The target is uL23, a protein of the large ribosomal subunit, here from the bacterial candidate phyla. The binder, an antibody Fv, meets it at a site made largely of loops, where the C-terminal tail lies alongside a stretch near the N-terminus.

Target sequence: MENKEIMLKPVISEKSYTLANASNKYVFSVDTGVNKIEIKKAVESKYKVKVLDVNTVVRPGKRTRDWKTNKSSRKSDTRKAIVTLKKGDKIDEFLNI

Starting Fv: VH: QVQLQESGPGLVKPSETLSLTCTVSGFSLNPLGGHWVRQAPGKGLEWLGVIRRKGRTFYNTPFTSRLTISVDTSKNQFSLKLSSVTAADTAVYYCAREEKRGTLHWGQGTLVTVSS VL: EIVLTQSPDFQSVTPKEKVTITCRASQSVLKQLHWYQQKPDQSPKLLIKHASTLESGIPSRFSGSGSGTDFTLTINSLEAEDAATYYCQQGILLPVTFGQGTKLEIK

Here is the predicted structure of the unmutated complex.
């Protein structure tokens, strides 16, 4: 099976909404195996915009322990991408403030 | 006082193009977007699309192949064209002005009937 | 697409009673949830914006609350003129979506 696209999930929070409105920066949740170049290309392709910069933050998966077996497990890491767009470019799916 | 008024033919034949104009008075269209919403008789509200400053548009998925929204800033108007209409397109059509955080202020609406 | 589900679909209410209408969103819309009143043969009229802010000119018996996914419109001491259909609308993402509507009638 061919996997041709990066999954881009918009992050909706007061902080991400403020970044979009004030700074033209958009926050996405992406898989941890995706690098900045892939994120830039995916955003530019999906939204028909020019990306100036991509910053990423990895949030380590939370460790959990099964009290019954005393075995531990770790949830998958998550990654946020903060994508800066060229002046005048907007991601249409966000309603204006 | 800002007002929106829809205008256009109230009767359209099947397979033809429904065409409506929204005239905005007391307010410039430049700051925010112009929306179209419709309501079939006895049914709920169905959002069709928006046109924003600089002519950027976003259409609801069922309408992407049939819908065109345009703006004429010199006349403070925006327009709707819906091609290839059927009886299912019979509805009251509203224009609306987008305000902060996506609130809508509505025109009075105009009934468009699709019939032979 | 963000689905909005209102409850109830229909309610018949005695005048002067309190009415509560809920709207649940399929994902967080922060406080970007708006309420409209639509009387027969009229366009929708904005009642409550941003979850809880009363629009200018709307009687104080109307109020709204909530954030995230769960929202409530309250009519304190219902008046006869409040018989109408009420819609919630999210203003966070395109496409704009509405709840299915709640019709209120007077007993």
């Amino acid at each position: 099976m061919e996997n041709k696209e990066i999954m881009l999930k918009p992050v909706i929070s007061e902080k991400s909404y403020t970044l979009a409105n004030a700074s033209n920066k958009y926050v996405f949740s992406v898989d941890t195996g995706v690098n900045k170049i892939e994120i830039k290309k995916a955003v530019e392709s999906k939204y028909k915009v020019k990306v100036l910069d991509v910053n990423t933050v990895v949030r380590p998966g939370k460790r959990t322990r099964d009290w019954k077996t005393n075995k531990s497990s770790r949830k998958s890491d998550t990654r946020k991408a903060i994508v800066t767009l060229k002046k005048g470019d907007k991601i249409d799916e966000f309603l204006n403030i | 006082q800002v007002q929106l008024q829809e205008s256009g033919p109230g009767l359209v034949k099947p397979s033809e193009t429904l065409s409506l104009t929204c005239t905005v008075s007391g307010f410039s269209l430049n700051p925010l977007g112009g929306h179209w919403v419709r309501q079939a008789p006895g049914k709920g509200l169905e959002w069709l699309g928006v046109i924003r400053r600089k002519g950027r548009t976003f259409y609801n998925t069922p309408f992407t192949s049939r819908l065109t929204i345009s703006v004429d800033t010199s006349k403070n108007q925006f327009s709707l064209k819906l091609s290839s209409v059927t009886a299912a397109d019979t509805a009251v059509y509203y224009c609306a002005r987008e305000e902060k955080r996506g609130t809508l202020h509505w025109g009075q609406g105009t009934l468009v009937t699709v019939s032979s | 697409e963000i689905v909005l589900t209102q409850s109830p679909d229909f309610q018949s209410v005695t005048p002067k009673e309190k009415v509560t209408i809920t709207c649940r969103a399929s994902q967080s819309v922060l406080k970007q949830l708006h309420w409209y009143q639509q009387k027969p043969d009229q366009s929708p009229k904005l009642l409550i914006k941003h979850a809880s802010t009363l629009e200018s000119g709307i009687p104080s018996r109307f109020s709204g609350s909530g954030s995230g996914t769960d929202f409530t419109l309250t009519i304190n001491s219902l008046e006869a003129e409040d018989a109408a259909t009420y819609y919630c609308q999210q203003g966070i993402l395109l496409p704009v979506t509405f709840g299915q509507g709640t019709k209120l009638e007077i007993k």

Residues are numbered sequentially along each chain, and binder residues carry the label VH or VL. All structures and binding effects described here come from computation, and none has been measured.

The site offers both nonpolar side chains (Ile12, Phe94, Leu95, Ile97) and acidic ones (Asp92, Glu93). In the starting model, CDR-L3 runs along target residues 93 to 95, CDR-L1 covers residues 12 to 14, CDR-H2 faces the acidic pair, and CDR-H3 reaches Ile97. Each mutant is made from, and compared with, the best design so far, called the template.

## Mutant 1: VH R56A

VH R56A is predicted to leave binding about the same. In CDR-H2, the arginine forms a salt bridge with target Asp92 and a hydrogen bond to the Lys90 backbone, whereas alanine only grazes Asp92. Either those bonds contribute little here, or new packing elsewhere, against target Leu95 and Tyr17, offsets their loss. The template keeps arginine.

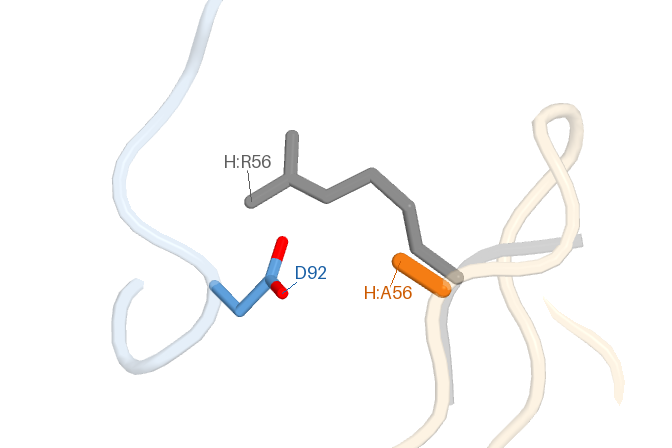
VH R56A beside target Asp92, with the old side chain in gray, the new one in orange and the target in blue. Throughout, dashed lines are the polar contacts of just the one model drawn; the discussion ignores those that don't recur across predictions.

## Mutant 2: VL L30H

The CDR-L1 substitution VL L30H is predicted to weaken binding. Leucine rests against target Ile12, Ser13 and Glu14, but the histidine cannot be placed reliably. A flat, more polar ring may suit this patch less well than an aliphatic side chain, and leucine stays.

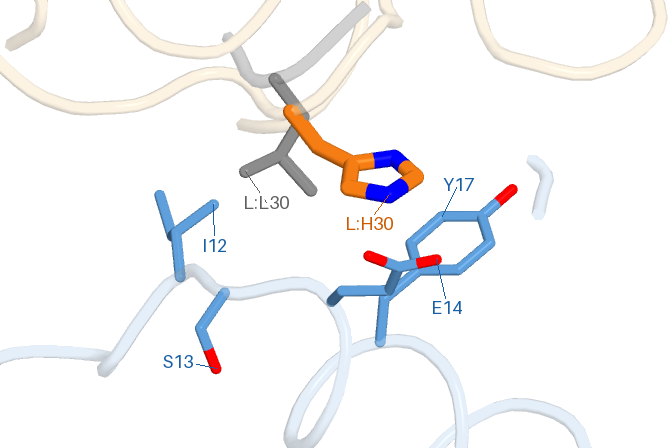
VL L30H with target Ile12, Ser13, Glu14 and Tyr17.

## Mutant 3: VH R52V

VH R52V, in CDR-H2, is predicted to strengthen binding. Arginine donates a hydrogen bond to the backbone of target Phe94, while valine sits against Asp92 instead. Around it, VH Arg53 gains a salt bridge to Asp92, VH Phe58 meets the same residue, and VH Arg56 exchanges its bond to the Lys90 backbone for a salt bridge to Glu93. The smaller side chain probably lets the loop settle onto the acidic pair. This mutant becomes the template.

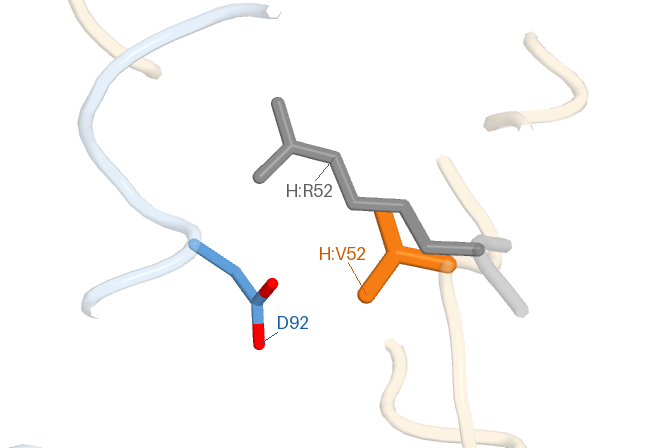
VH R52V next to target Asp92.

## Mutant 4: VH V52Y and F58W

Together, VH V52Y and F58W are predicted to weaken binding. Tyrosine keeps valine's contact with target Asp92, but tryptophan only brushes Glu93, where phenylalanine lies against both acids. The salt bridges from VH Arg53 to Asp92 and VH Arg56 to Glu93 disappear. Added bulk may displace the loop, though neither substitution can be blamed alone, and neither is kept.

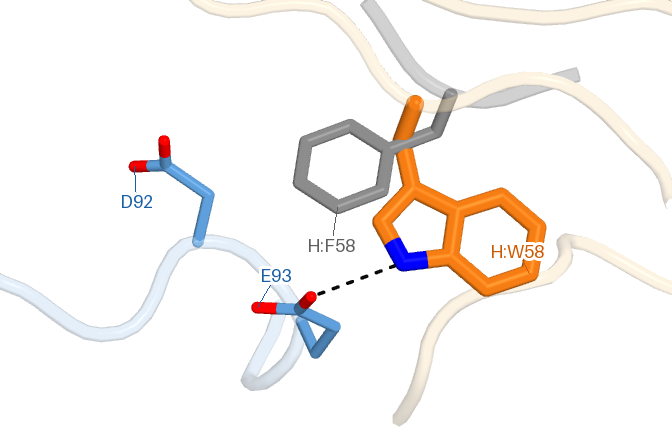
VH F58W with target Asp92 and Glu93.

## Mutant 5: VH E98Y and VL S28V

Combining VH E98Y with VL S28V is predicted to strengthen binding. In CDR-H3, glutamate hardly reaches target Leu95 and Asn96, whereas tyrosine packs against Leu95, a natural partner for an aromatic ring. In CDR-L1, valine is as marginal to target Ile12 as serine. VH Arg56 also gains contact with target Tyr47 and Lys48, while VH Phe58 leaves Asp92. The contacts do not settle how the benefit divides between the substitutions, and both enter the template.

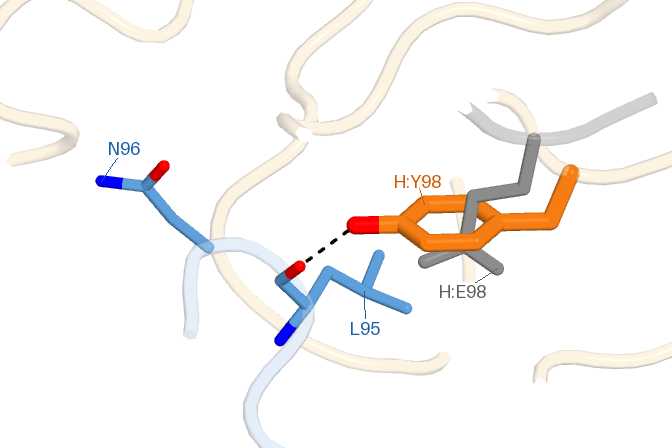
VH E98Y near target Leu95 and Asn96.

## Mutant 6: VH R101Y and VL L30K

The pair VH R101Y and VL L30K is predicted to weaken binding greatly. In the template, VH Arg101 of CDR-H3 only skims target Asn96, while VL Leu30 covers Ile12, Ser13, Glu14 and Tyr17. The mutant has no dependable modelled arrangement. Placing a charge on that partly nonpolar patch could be costly, but the tyrosine may also contribute. Both are discarded.

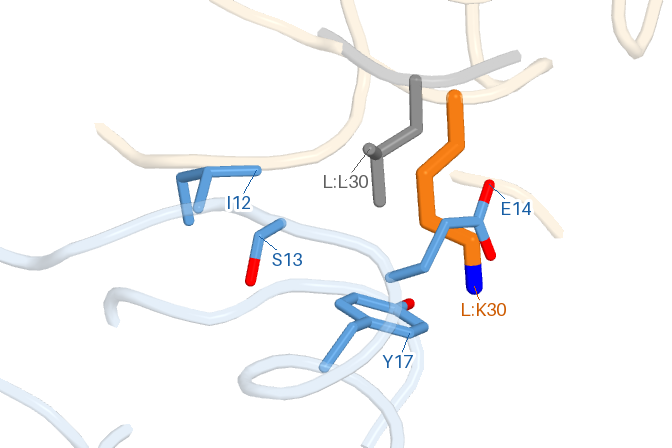
VL L30K with target Ile12, Ser13, Glu14 and Tyr17.

## Mutant 7: VH R56K

Predicted binding is essentially unchanged by VH R56K. Arginine here forms salt bridges with target Asp92 and Glu93, lies along Tyr47 and Lys48, and bonds to the Lys46 backbone. Lysine replaces all this with a hydrogen bond to the Tyr47 backbone. Elsewhere, VH Phe58 regains Asp92 and VL Leu93 loses target Pro10. As with alanine, arginine's many contacts seem to overstate its importance. The template stands.

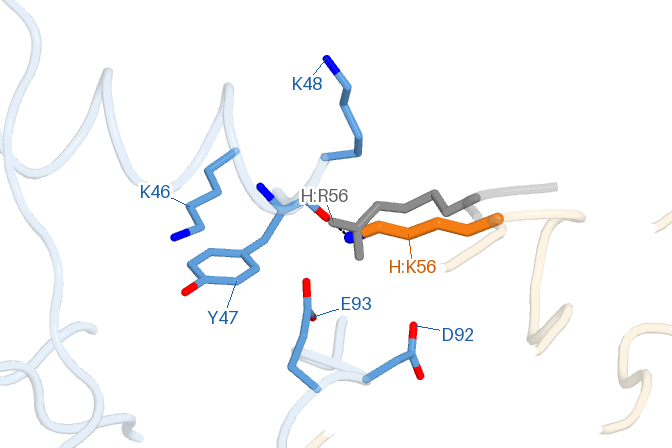
VH R56K among target Lys46, Tyr47, Lys48, Asp92 and Glu93.

## Mutant 8: VH R101N

VH R101N makes little difference to predicted binding. Arginine has only a glancing contact with target Asn96, and asparagine has no persistent contact, so there appears to be little to lose. VH Phe58 again picks up target Asp92, with no net benefit. The substitution is not carried forward.

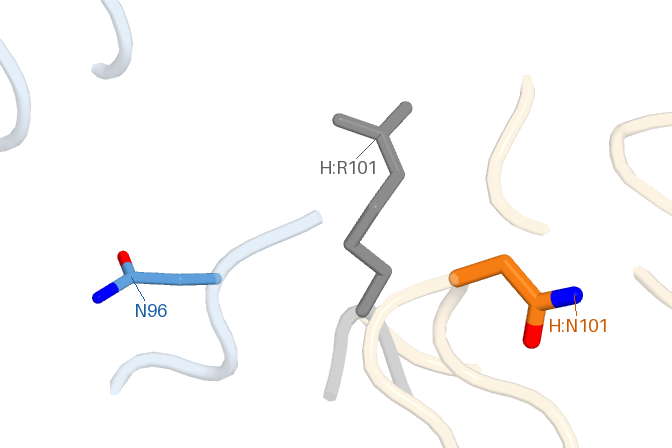
VH R101N and target Asn96.

## Mutant 9: VH R56Y

VH R56Y is predicted to weaken binding. Tyrosine gives up arginine's salt bridges and backbone hydrogen bond, and makes only faint contact with target Tyr47 and Asp92. VH Arg53 also stops packing against Asp92, and VL Ile92 loses a backbone hydrogen bond to target Tyr17. Since alanine and lysine are tolerated in the earlier mutants, a poorly fitting ring is a likelier cause than lost charge alone. Arginine stays.

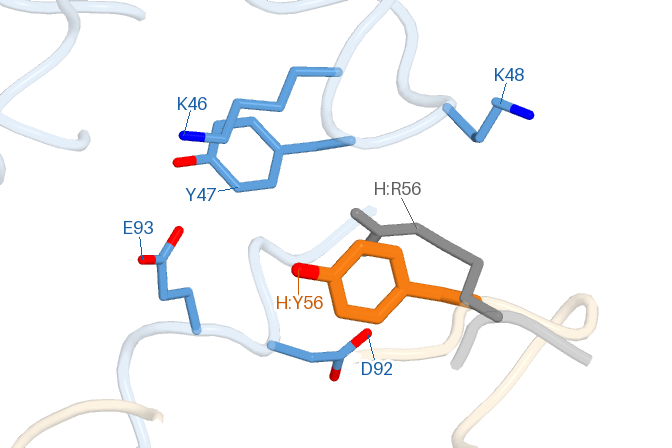
VH R56Y among target Lys46, Tyr47, Lys48, Asp92 and Glu93.

## Mutant 10: VL L94G

In CDR-L3, VL L94G is predicted to weaken binding. Leucine lies against target Glu93 and Leu95, and its main chain bonds to that of Glu93. Glycine preserves the bond but not the packing, and the bond from VL Ile92 to target Tyr17 is lost too. Less buried surface and a more flexible loop are both plausible costs, and the template retains leucine.

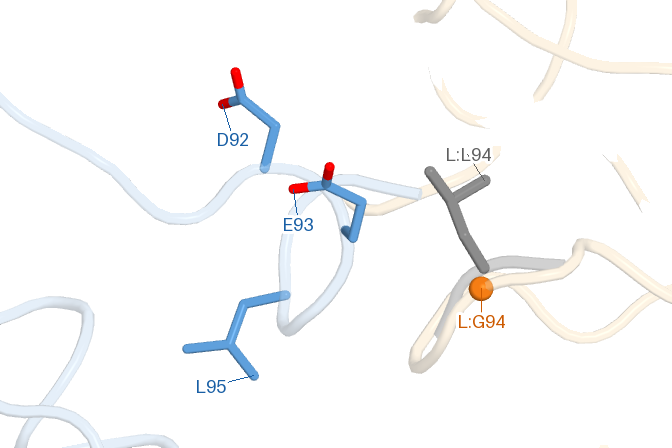
VL L94G with target Asp92, Glu93 and Leu95.

## Mutant 11: VL I92W

VL I92W is predicted to weaken binding sharply. This CDR-L3 isoleucine fits against target Ile12 and Tyr17, while its backbone forms hydrogen bonds with Tyr17 and the main chain of Leu95. Tryptophan's position is uncertain, so its contacts cannot be read. It may simply be too large for a place where the backbones approach so closely. It is not adopted.

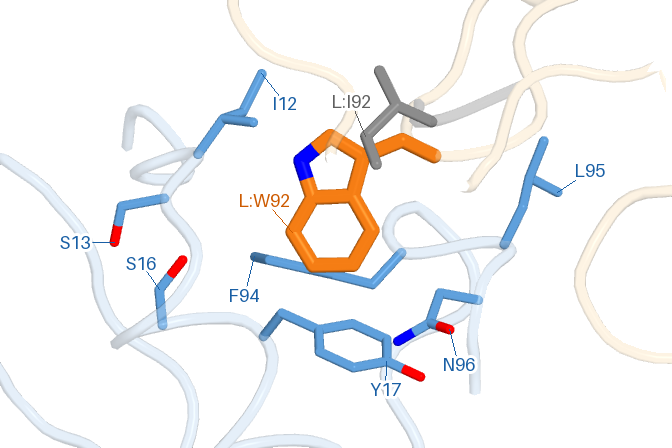
VL I92W with target Ile12, Ser13, Ser16, Tyr17, Phe94, Leu95 and Asn96.

## Mutant 12: VH G102Y

With VH G102Y, binding is predicted to weaken greatly. The CDR-H3 glycine makes no lasting contact, whereas tyrosine reaches target Ile97, and VH Arg56 gains a bond to the Tyr47 backbone. These added contacts do not explain the result. The loop may need glycine's small size or backbone freedom, and glycine remains.

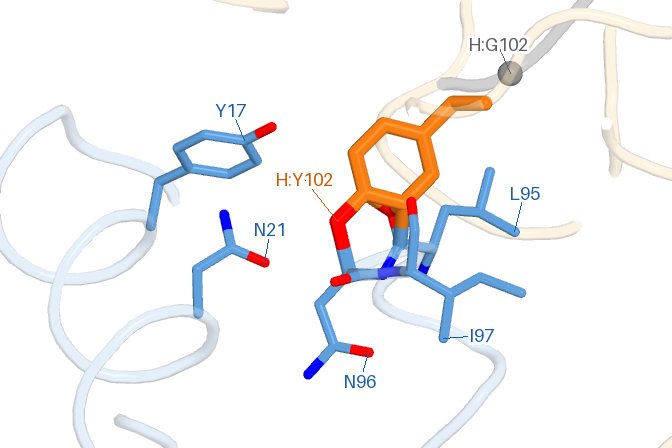
VH G102Y with target Tyr17, Asn21, Leu95, Asn96 and Ile97.

## Mutant 13: VL I92F

Much weaker binding is predicted for VL I92F. Isoleucine's fit against target Ile12 and Tyr17 gives way to a model too uncertain to interpret. Phenylalanine is smaller than tryptophan and thoroughly nonpolar, so the two results suggest that this position depends on shape as well as hydrophobicity. The template keeps isoleucine.

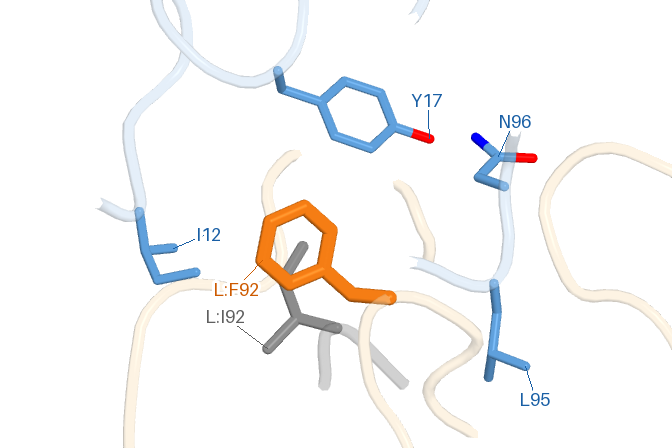
VL I92F with target Ile12, Tyr17, Leu95 and Asn96.

## Mutant 14: VL G91E and L93T

VL G91E and L93T are jointly predicted to weaken binding severely. In the template, VL Gly91 lies at the edge of target Leu95 and Asn96, and VL Leu93 nestles against Pro10, Ile12 and Phe94. Neither replacement can be located with confidence. Glutamate may crowd CDR-L3, and threonine may cover the nonpolar cluster poorly, but their effects cannot be separated. Both are dropped.

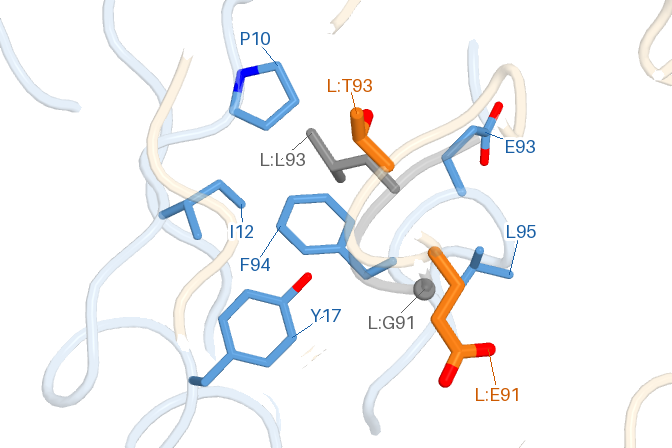
VL G91E and L93T, overlaid on the template's pose, with target Pro10, Ile12, Tyr17, Glu93, Phe94 and Leu95.

## Mutant 15: VH F58L

VH F58L is predicted to strengthen binding. Phenylalanine leans on target Glu93, whereas leucine has no consistent target contact, so the benefit is probably indirect. VH Arg53 gains a backbone hydrogen bond to target Asp92 and VH Lys54 bonds to the Lys48 backbone, although VH Arg56 loses its salt bridge to Asp92. Removing the ring may let CDR-H2 seat more favorably. This mutant becomes the template.

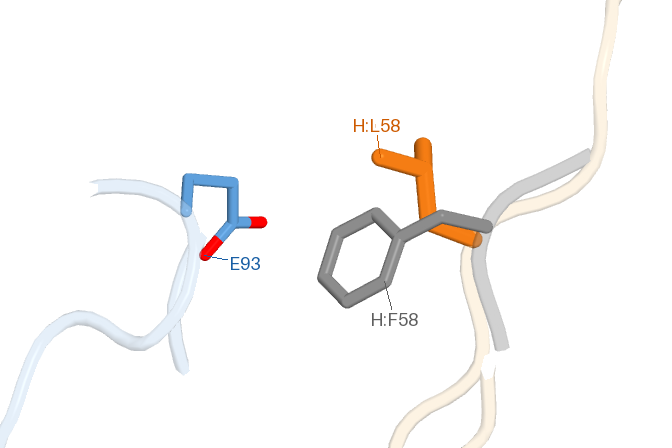
VH F58L near target Glu93.

## Mutant 16: VH R56K and VL V28I

Pairing VH R56K with VL V28I is predicted to weaken binding. Arginine lies along target Tyr47 and Lys48 and pairs with Glu93, while lysine bonds to the Tyr47 backbone and pairs with Asp92. VH Arg53 loses its own bonds to Asp92 and its contact with Lys90. Isoleucine, like valine, scarcely meets target Ile12. Lysine may compete with VH Arg53 in this template, but it is neutral alone in mutant 7, so the isoleucine cannot be excluded. Neither is kept.

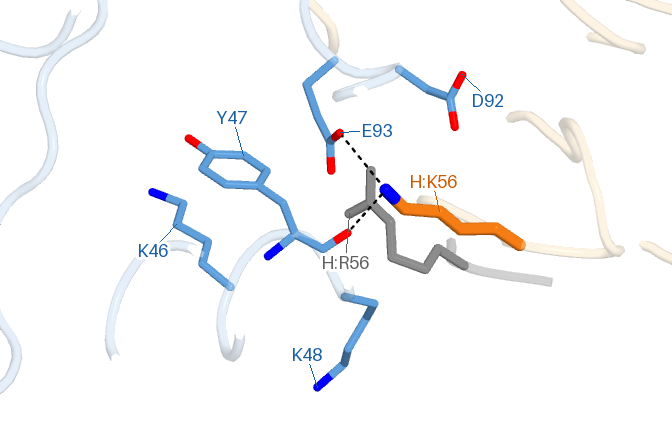
VH R56K with target Lys46, Tyr47, Lys48, Asp92 and Glu93.

## Mutant 17: VH R56W

The substitution VH R56W is predicted to weaken binding. Tryptophan rests on target Asp92, abandoning arginine's contacts with Tyr47, Lys48 and Glu93. The hydrogen bonds that VH Arg53 and Lys54 gain in mutant 15 vanish, and new packing of VH Tyr98 against target Asn96 does not compensate. As with tyrosine here, a ring appears to unsettle the neighboring residues. The template is unchanged.

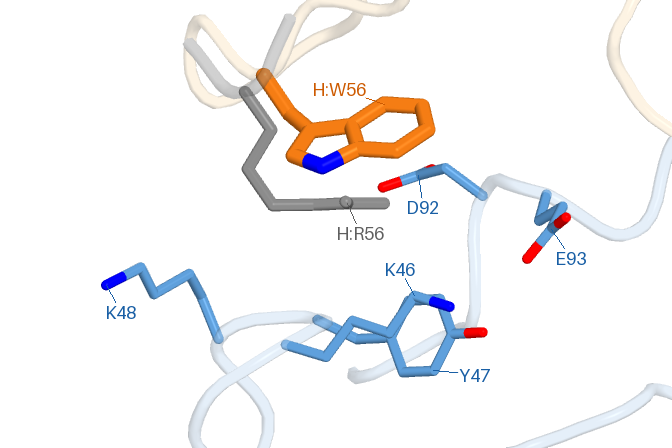
VH R56W among target Lys46, Tyr47, Lys48, Asp92 and Glu93.

## What the target asks of a binder

The best design is mutant 15, which carries VH R52V, F58L and E98Y with VL S28V. It is predicted to bind far more strongly than the starting Fv, and its interface is modelled with confidence.

Final Fv: VH: QVQLQESGPGLVKPSETLSLTCTVSGFSLNPLGGHWVRQAPGKGLEWLGVIVRKGRTLYNTPFTSRLTISVDTSKNQFSLKLSSVTAADTAVYYCARYEKRGTLHWGQGTLVTVSS VL: EIVLTQSPDFQSVTPKEKVTITCRASQVVLKQLHWYQQKPDQSPKLLIKHASTLESGIPSRFSGSGSGTDFTLTINSLEAEDAATYYCQQGILLPVTFGQGTKLEIK

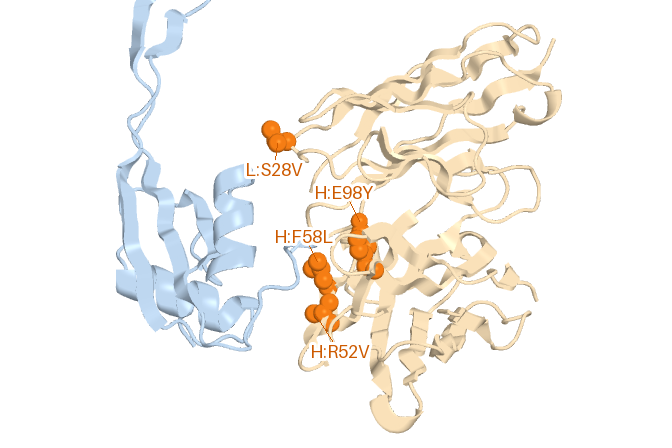
The final complex, with the target in pale blue, the binder in pale orange and the side chains that differ from the start as orange spheres.

The predictions favor aliphatic side chains across the VL half of the interface. VL Leu30, Ile92 and Leu93 surround target Ile12 and extend to Pro10, Tyr17 and Phe94, while VL Leu94 covers Glu93 and Leu95. Main-chain hydrogen bonds tie CDR-L3 to the target's tail. VH Tyr98 adds a ring against Leu95, although its benefit is seen only together with VL Val28.

In CDR-H2, they favor modest nonpolar residues, VH Val52 and Leu58, which seem to leave room for basic neighbors to reach the target's acids. VH Arg53 pairs with Asp92, VH Lys54 with Asp89, and VH Arg56 with Glu93. Not every arginine appears essential, since earlier templates tolerate alanine or lysine at VH 56 and asparagine at VH 101.

The predictions argue most strongly against aromatic rings at VL 92 and tyrosine at VH 102, and against the pairs VL G91E with L93T and VL L30K with VH R101Y. They also disfavor rings at VH 56, enlarging VH 52 and 58 together, histidine at VL 30, and removing the side chain of VL 94.